The target is a HicB-like antitoxin of toxin-antitoxin system domain-containing protein from Rhodobacterales.

Target sequence: MPLQYPFVATPDGDGFLITCPDLPEVTSDADTLDDAAARAADAIEEAIAGRMASFEDIPRPSAGADMCDPLDPYLSIKVSLFWTLHDRQETRAGLARLLGWHRNSVDRLFMPRHATKLDQFSAAFSALGARLDFEVRPG

Starting minibinder: MWRYFYARFFWESSRRGDIIRYEFFLTFYDADDTPRERQKLVIDVELGDDKAAFAAVLRVARERR

In silico complex, binder last:
Amino acid sequence: MPLQYPFVATPDGDGFLITCPDLPEVTSDADTLDDAAARAADAIEEAIAGRMASFEDIPRPSAGADMCDPLDPYLSIKVSLFWTLHDRQETRAGLARLLGWHRNSVDRLFMPRHATKLDQFSAAFSALGARLDFEVRPG
Amino acid sequence: MWRYFYARFFWESSRRGDIIRYEFFLTFYDADDTPRERQKLVIDVELGDDKAAFAAVLRVARERR
């Protein structure tokens, strides 16, 4: 599944206020409803990046009628790895030990702006006993 | 030829000097989740050029058939 979160667009002045039920810190705006899904995605990406940088909980998306545009694929992989780490009840220090990596190299996996290589992602998922199957819709 | 509704893929990598070989394994699915086609895509990239490889597999996964 592409990573998407529900959003709410509420009339506000000449445009719309954008919020996300799963991420209370999300507050954005859109000029039109046609723009709302993209504006929501941008704001949600920023919120997720902030939570990941602080290693705070990232809730899984709730169901909703209005879903944001799919999030950036690289961020989506990092979020999947974040969830996999927590599902396995593993720490970054534990993952570093499993991989034989310096702790800083594992920390970079969860830095939203760091350009993690695909082979590093594959190694990290494998060390956690998992495999990421990435799903896309044709365009 | 039938029209598929989504693709799934995973990948494996191997290193050959300064080149990483990515093997992407794609399965294309019908709207009823029936697998209709499988494809293997092999991409060799220089270390640090992973965005090009990922963009390529996404392009293949998104192509209409």
């Amino acid at each position: 599944m592409p990573l998407q979160y529900p959003f709410v667009a509420t009339p506000d002045g000449d445009g719309f206020l954008i919020t996300c039920p799963d991420l209370p810190e999300v507050t954005s705006d859109a000029d039109t409803l046609d723009d709302a899904a993209a504006r929501a995605a941008d704001a949600i990406e920023e919120a997720i990046a902030g939570r990941m940088a602080s290693f705070e909980d990232i809730p899984r998306p709730s169901a909703g009628a209005d879903m944001c545009d799919p999030l950036d694929p690289y961020l989506s992989i990092k979020v999947s790895l974040f969830w996999t780490l927590h599902d396995r009840q593993e720490t970054r220090a534990g993952l570093a030990r499993l991989l034989g990596w310096h702790r800083n190299s594992v920390d970079r996996l969860f830095m939203p702006r760091h350009a993690t290589k695909l082979d590093q992602f594959s190694a990290a998922f494998s060390a956690l006993g998992a495999r990421l199957d990435f799903e896309v819709r044709p365009g | 030829m039938w029209r598929y509704f989504y693709a799934r893929f995973f990948w494996e990598s191997s290193r050959r000097g300064d080149i990483i070989r990515y093997e992407f394994f794609l399965t294309f699915y019908d709207a009823d989740d029936t697998p209709r086609e499988r494809q293997k895509l092999v991409i060799d990239v220089e270390l640090g050029d992973d965005k090009a490889a990922f963009a390529a597999v996404l392009r293949v996964a998104r192509e209409r058939r």

All structures here are computed, so every effect on binding is a prediction rather than a measurement.

The first step is R65L, and the predicted outcome is a gain of affinity. At the binder's tail, R65 makes no lasting contact, whereas leucine settles against the target's V136, R137 and P138. A nonpolar side chain probably suits the valine and proline there better than a mobile, charged one. R65L joins the baseline, the design on which the next change is made.

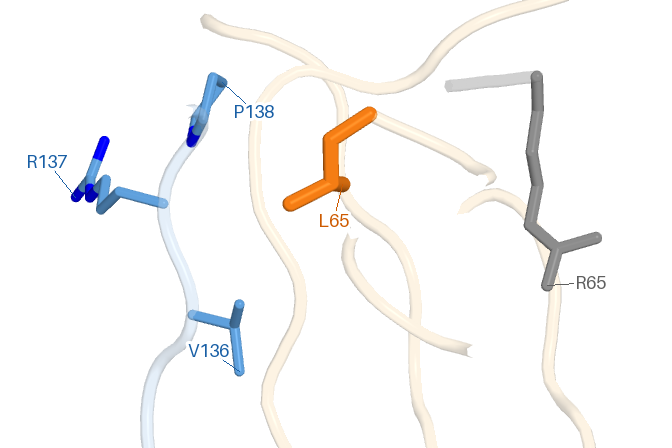
R65L beside the target's V136, R137 and P138, with the old side chain in gray, the new one in orange and target residues in blue. These views use one predicted model apiece and draw its polar contacts as dashes; only those that persist from model to model count as bonds in the text.

The A61M variant, modelled with the target, appears to be a much weaker binder. A61 sits in the binder's helix and rests on the target's V136. With methionine there, no reliable complex emerges, perhaps because the longer side chain has nowhere to go. The baseline keeps A61.

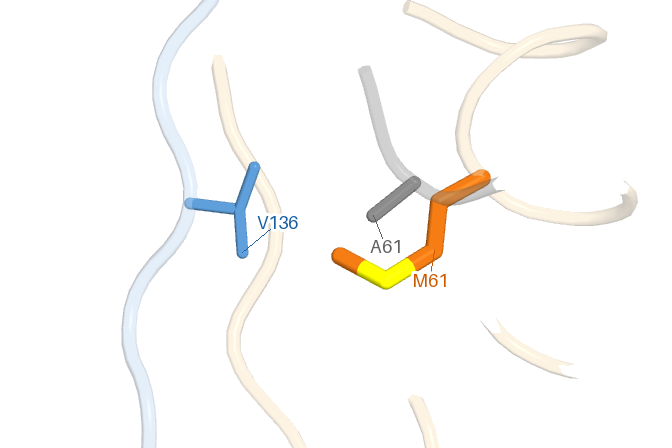
A61M next to the target's V136.

For K51F, the prediction flags a large loss of affinity. The helix residue K51 lies against the target's Y74. Pairing two aromatic rings might sound attractive, but the variant cannot be placed on the target with confidence, leaving the cause unclear. The lysine stays.

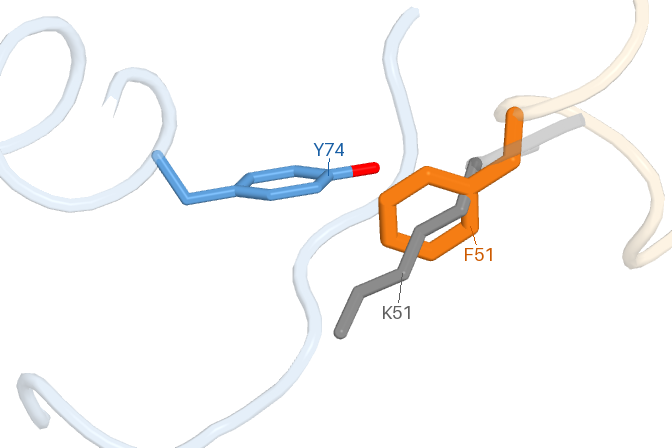
K51F alongside the target's Y74.

Carrying L58H, the binder is expected to bind more weakly than the baseline. L58 presses from the helix onto the target's F134, while histidine only grazes F134 and V136. A polar ring is probably a poor substitute for leucine on this greasy patch, and the change is dropped.

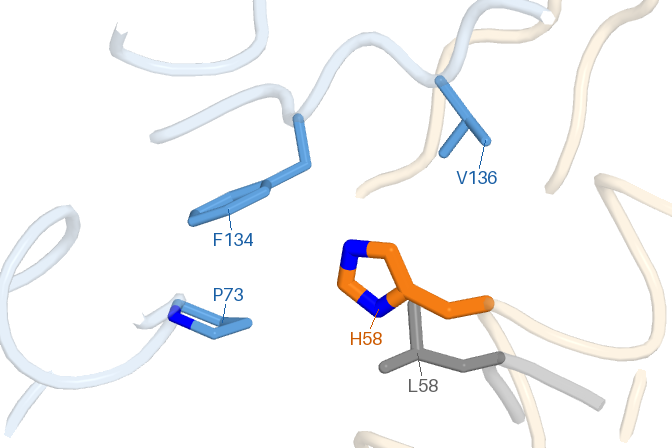
L58H with the target's P73, F134 and V136.

With F10W/Y22F, predicted binding suffers badly. In the baseline, F10 on the binder's first strand leans on the target's R131. Y22, on the second strand, touches the target's L118 and D119 and hydrogen-bonds to the D119 backbone. The variant has no dependable pose. Extra bulk at position 10 or the missing hydroxyl at 22 could be responsible, and neither change is kept.

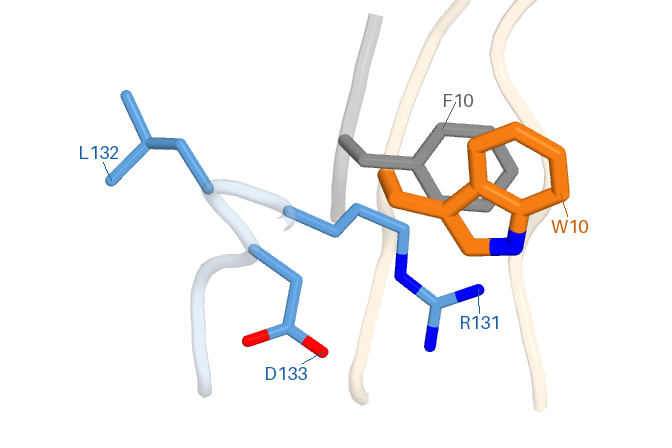
F10W near the target's R131, L132 and D133.

Next comes R8S/F54L, with a large predicted loss of affinity. R8 on the first strand forms a salt bridge with the target's E135, and F54 in the helix contacts the target's Y74, I77, L118 and F134. Serine removes a charge and leucine trims a hydrophobic side chain, but this step yields no trustworthy complex and cannot separate the two effects. The baseline stands.

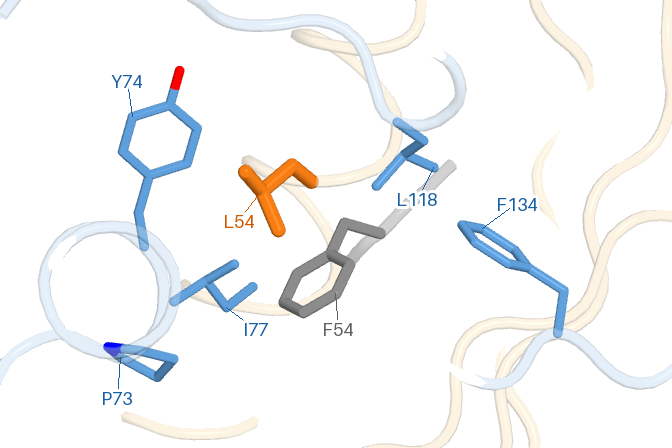
F54L among the target's P73, Y74, I77, L118 and F134.

Modelled on its own, F54L appears to make a stronger binder. Leucine keeps the contact with the target's Y74, gives up I77, L118 and F134, and picks up P73. Elsewhere, the binder's L58 also reaches P73, its Y22 gains a hydrogen bond to the target's L118 backbone, and its D50 no longer sits close to the target's like-charged D119. The smaller side chain may let the whole binder seat more comfortably. F54L enters the baseline, and the result points to R8S as the likely problem in the previous pair.

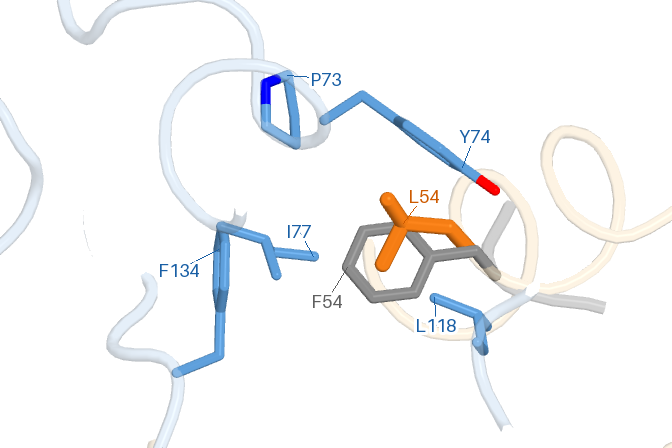
The single change F54L, with the target's P73, Y74, I77, L118 and F134.

F5D registers as making little or no difference to predicted affinity. This first-strand phenylalanine only brushes the target's P138, and aspartate likewise skims R137 and P138. The position is probably too peripheral for even this sharp switch in chemistry to matter. The baseline retains F5.

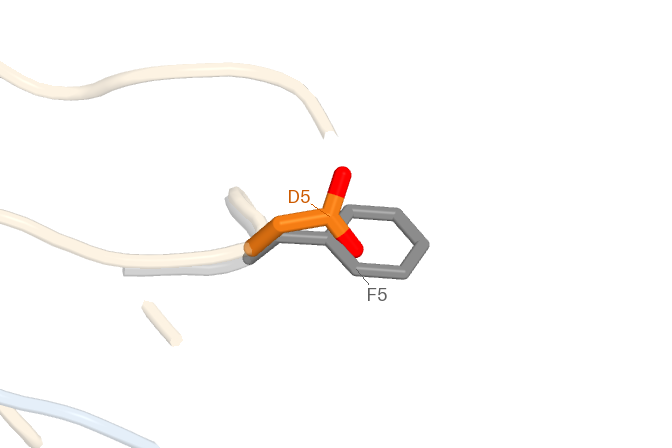
F5D, with no target residue near enough to be drawn.

With D50L in place, the modelled interaction is far weaker than the baseline's. The helix residue D50 nestles against the target's K117 and L118, forming a salt bridge with the first and a hydrogen bond to the backbone of the second. Leucine's side chain can make neither bond, which may be why the variant finds no convincing way to dock. D50 stays.

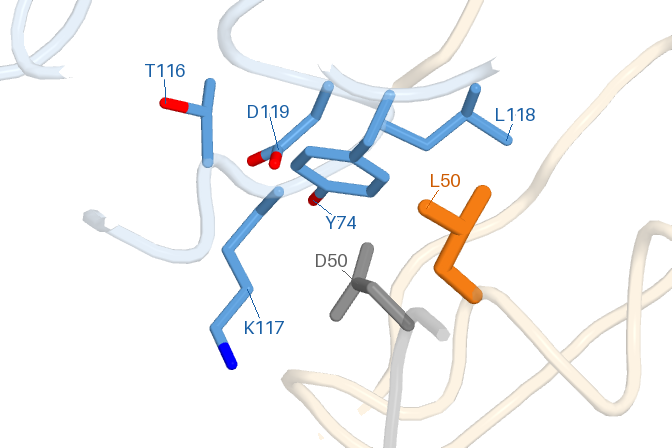
D50L with the target's Y74, T116, K117, L118 and D119.

As for Y22V, computed binding falls sharply. The binder's tyrosine now lies against the target's L118 and D119 and hydrogen-bonds to both backbones. With valine, the binder's placement becomes uncertain, plausibly because this short side chain has neither the reach nor the hydroxyl. The change is discarded.

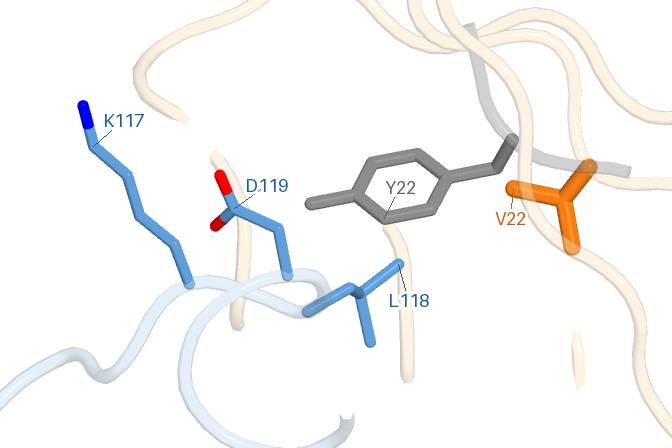
Y22V beside the target's K117, L118 and D119.

The next step is R15M/L58G, and the predicted outcome is a large loss of affinity. R15 on the first strand has no consistent partner, while L58 in the helix covers the target's P73, F134 and V136. No clear binding mode survives. Glycine is the likelier culprit, since it removes that packing and tends to destabilize helices, but it is not tested alone. Both changes are set aside.

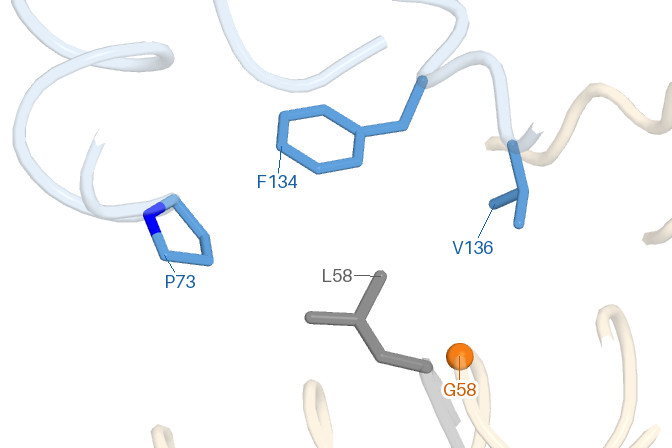
L58G opposite the target's P73, F134 and V136.

The modelled W11F variant looks like a much weaker binder. W11, on the first strand, touches the target's L118 and S122 and hydrogen-bonds to the L118 backbone. Phenylalanine keeps the packing and even adds the target's F134, but it lacks the ring NH needed for the bond. The binder's Y22 also loses both backbone hydrogen bonds and its contact with the target's D119. Extra hydrophobic contact apparently cannot replace this polar network, so W11 remains.

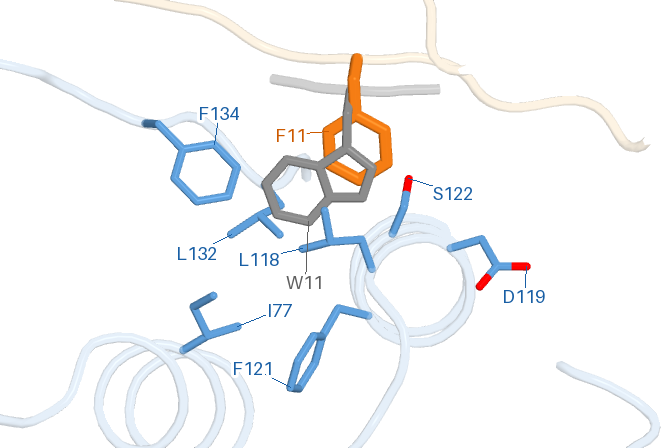
W11F surrounded by target residues including L118, D119, S122 and F134.

For F10L, the prediction signals a steep drop in affinity. Leucine rests on the target's R131 just as phenylalanine does, and the binder's R8 even gains a salt bridge with the target's D133, so the contacts do not explain the result. One possibility is that an aromatic face suits arginine's flat, charged group better than leucine can. The baseline keeps F10.

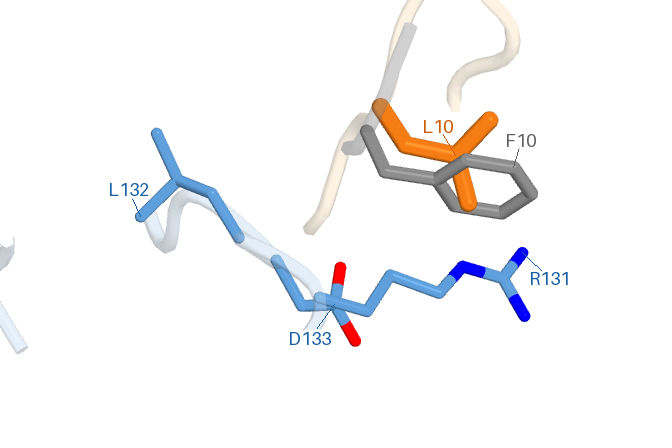
F10L beside the target's R131, L132 and D133.

Carrying I20L/L58A, the binder is predicted to hold the target far more weakly. I20, on the second strand, makes only glancing contact with the target's K117 and D119, whereas L58 sits on the target's P73, F134 and V136. The variant gives no reliable pose. That fits a need for hydrophobic bulk at binder position 58, although I20L may contribute too. Neither is carried forward.

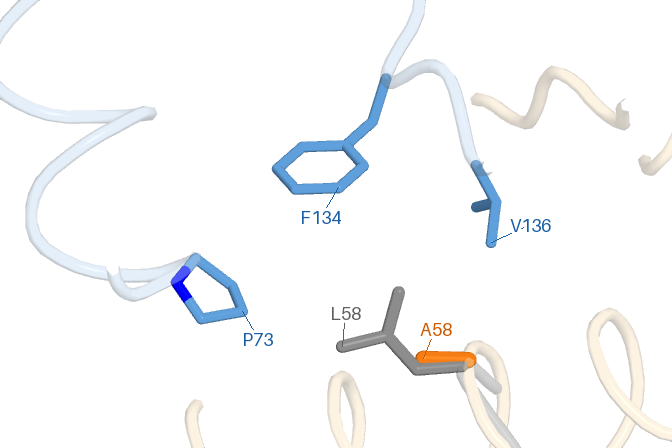
L58A laid onto the earlier design's pose, with the target's P73, F134 and V136.

With W2R/L47D, predicted binding improves. Both positions are in binder loops, and position 2 has no persistent target contact before or after. L47 simply rests against the target's K117, while aspartate forms a salt bridge with it. That charge pairing is a plausible source of the gain, but neither change is tested separately. Both join the baseline.

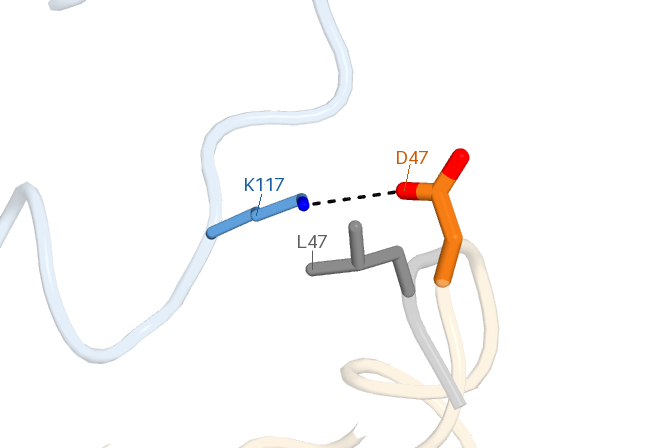
L47D next to the target's K117.

Then comes F9Y, with a large predicted loss of affinity. Either ring on the binder's first strand contacts the target's F134 and V136, and the backbone hydrogen bond to F134 persists. The differences lie elsewhere: the binder's W11 gains contact with F134, but its Y22 lets go of the target's D119 and its F24 leaves the target's L118. Accommodating a hydroxyl in this nonpolar spot may shift the binder enough to disturb those contacts. F9 stays.

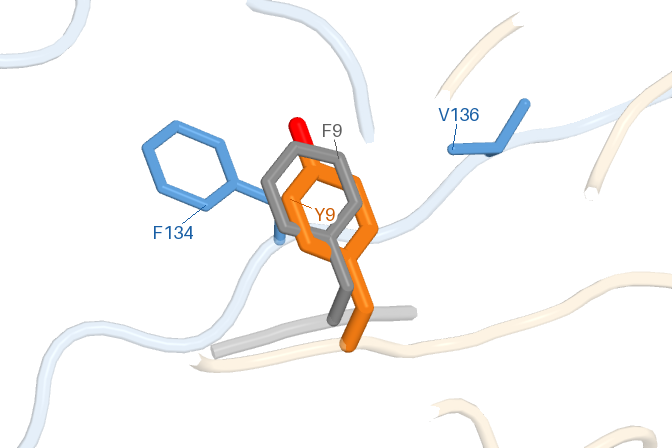
F9Y against the target's F134 and V136.

Modelled on the updated baseline, K51F appears to give a much weaker binder. This time there is a complex to inspect, and phenylalanine touches the target's Y74 as lysine does. The binder's R8, W11 and S13 gain contacts with the target's D133, F134 and D119, respectively, but its L58 pulls away from P73 and F134. The rigid ring may nudge the helix off that hydrophobic patch. The baseline is unchanged.

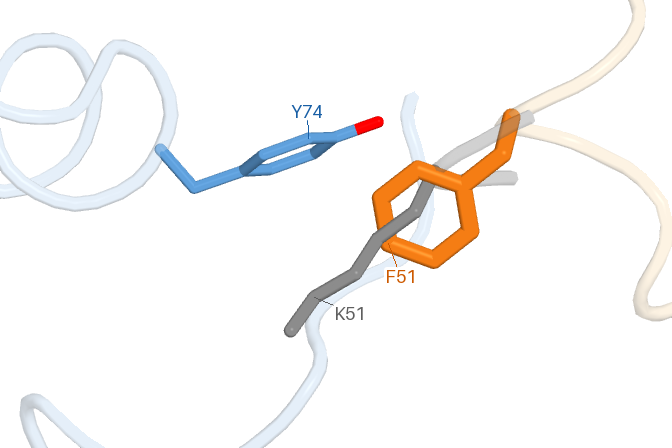
K51F with the target's Y74.

For F9N, the prediction flags a major loss of affinity. The binder's F9 covers the target's F134 and V136 and pairs with the F134 backbone. Asparagine could in principle keep the backbone bond, yet no credible complex forms. Together with F9Y, this suggests the site needs a large, wholly nonpolar side chain. The change is dropped.

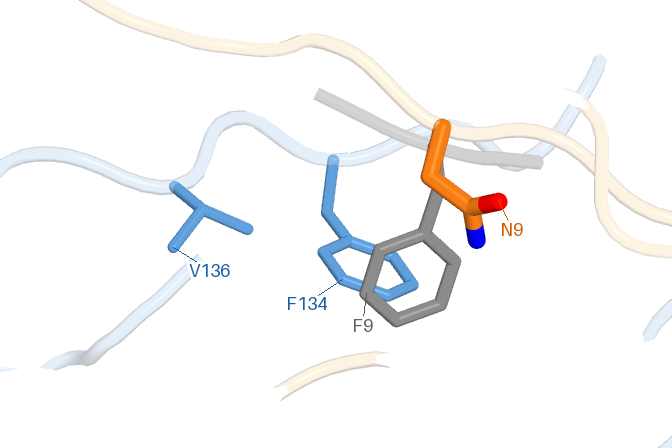
F9N near the target's F134 and V136.

Carrying A61V, the binder is expected to interact more weakly than the baseline. Both side chains meet the target's V136, so the contacts alone give no reason. The milder setback compared with methionine would fit a tight space, and valine is also less at home in a helix than alanine. A61 stays.

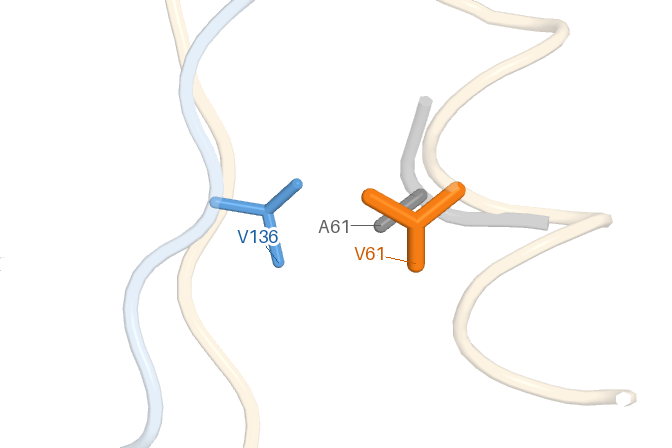
A61V facing the target's V136.

The best design overall carries W2R/L47D/F54L/R65L. Its complex is modelled with confidence, and it is predicted to bind far better than the start.

Final sequence: MRRYFYARFFWESSRRGDIIRYEFFLTFYDADDTPRERQKLVIDVEDGDDKAALAAVLRVARERL

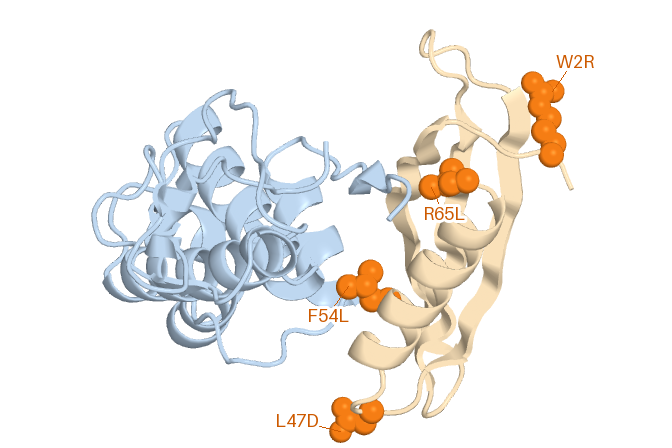
The whole final complex, with the target in pale blue, the binder in pale orange and the side chains that differ from the start as orange spheres.

The predictions favor a binder whose first strand pairs with the target's, through backbone hydrogen bonds from binder A7 and F9 to target V136 and F134. Along that strand, they favor phenylalanine at 9 for nonpolar packing, phenylalanine at 10 against the target's R131, and probably arginine at 8 opposite the target's E135. Around the target's L118 and D119, the preference is for aromatic side chains that can also hydrogen-bond, as the binder's W11 and Y22 do. Near the target's K117, it is for aspartate at binder position 50 and probably at 47.

Along the binder's helix and tail, the models reward fit over bulk: lysine at 51 against the target's Y74, leucines at 54 and 58 across its P73, Y74, F134 and V136, a small alanine at 61, and leucine at 65 over the target's V136 to P138. They argue against enlarging binder position 61, putting phenylalanine at 51, adding polarity at 9 or 58, shrinking 58, or stripping the hydrogen-bonding groups from 11, 22 and 50.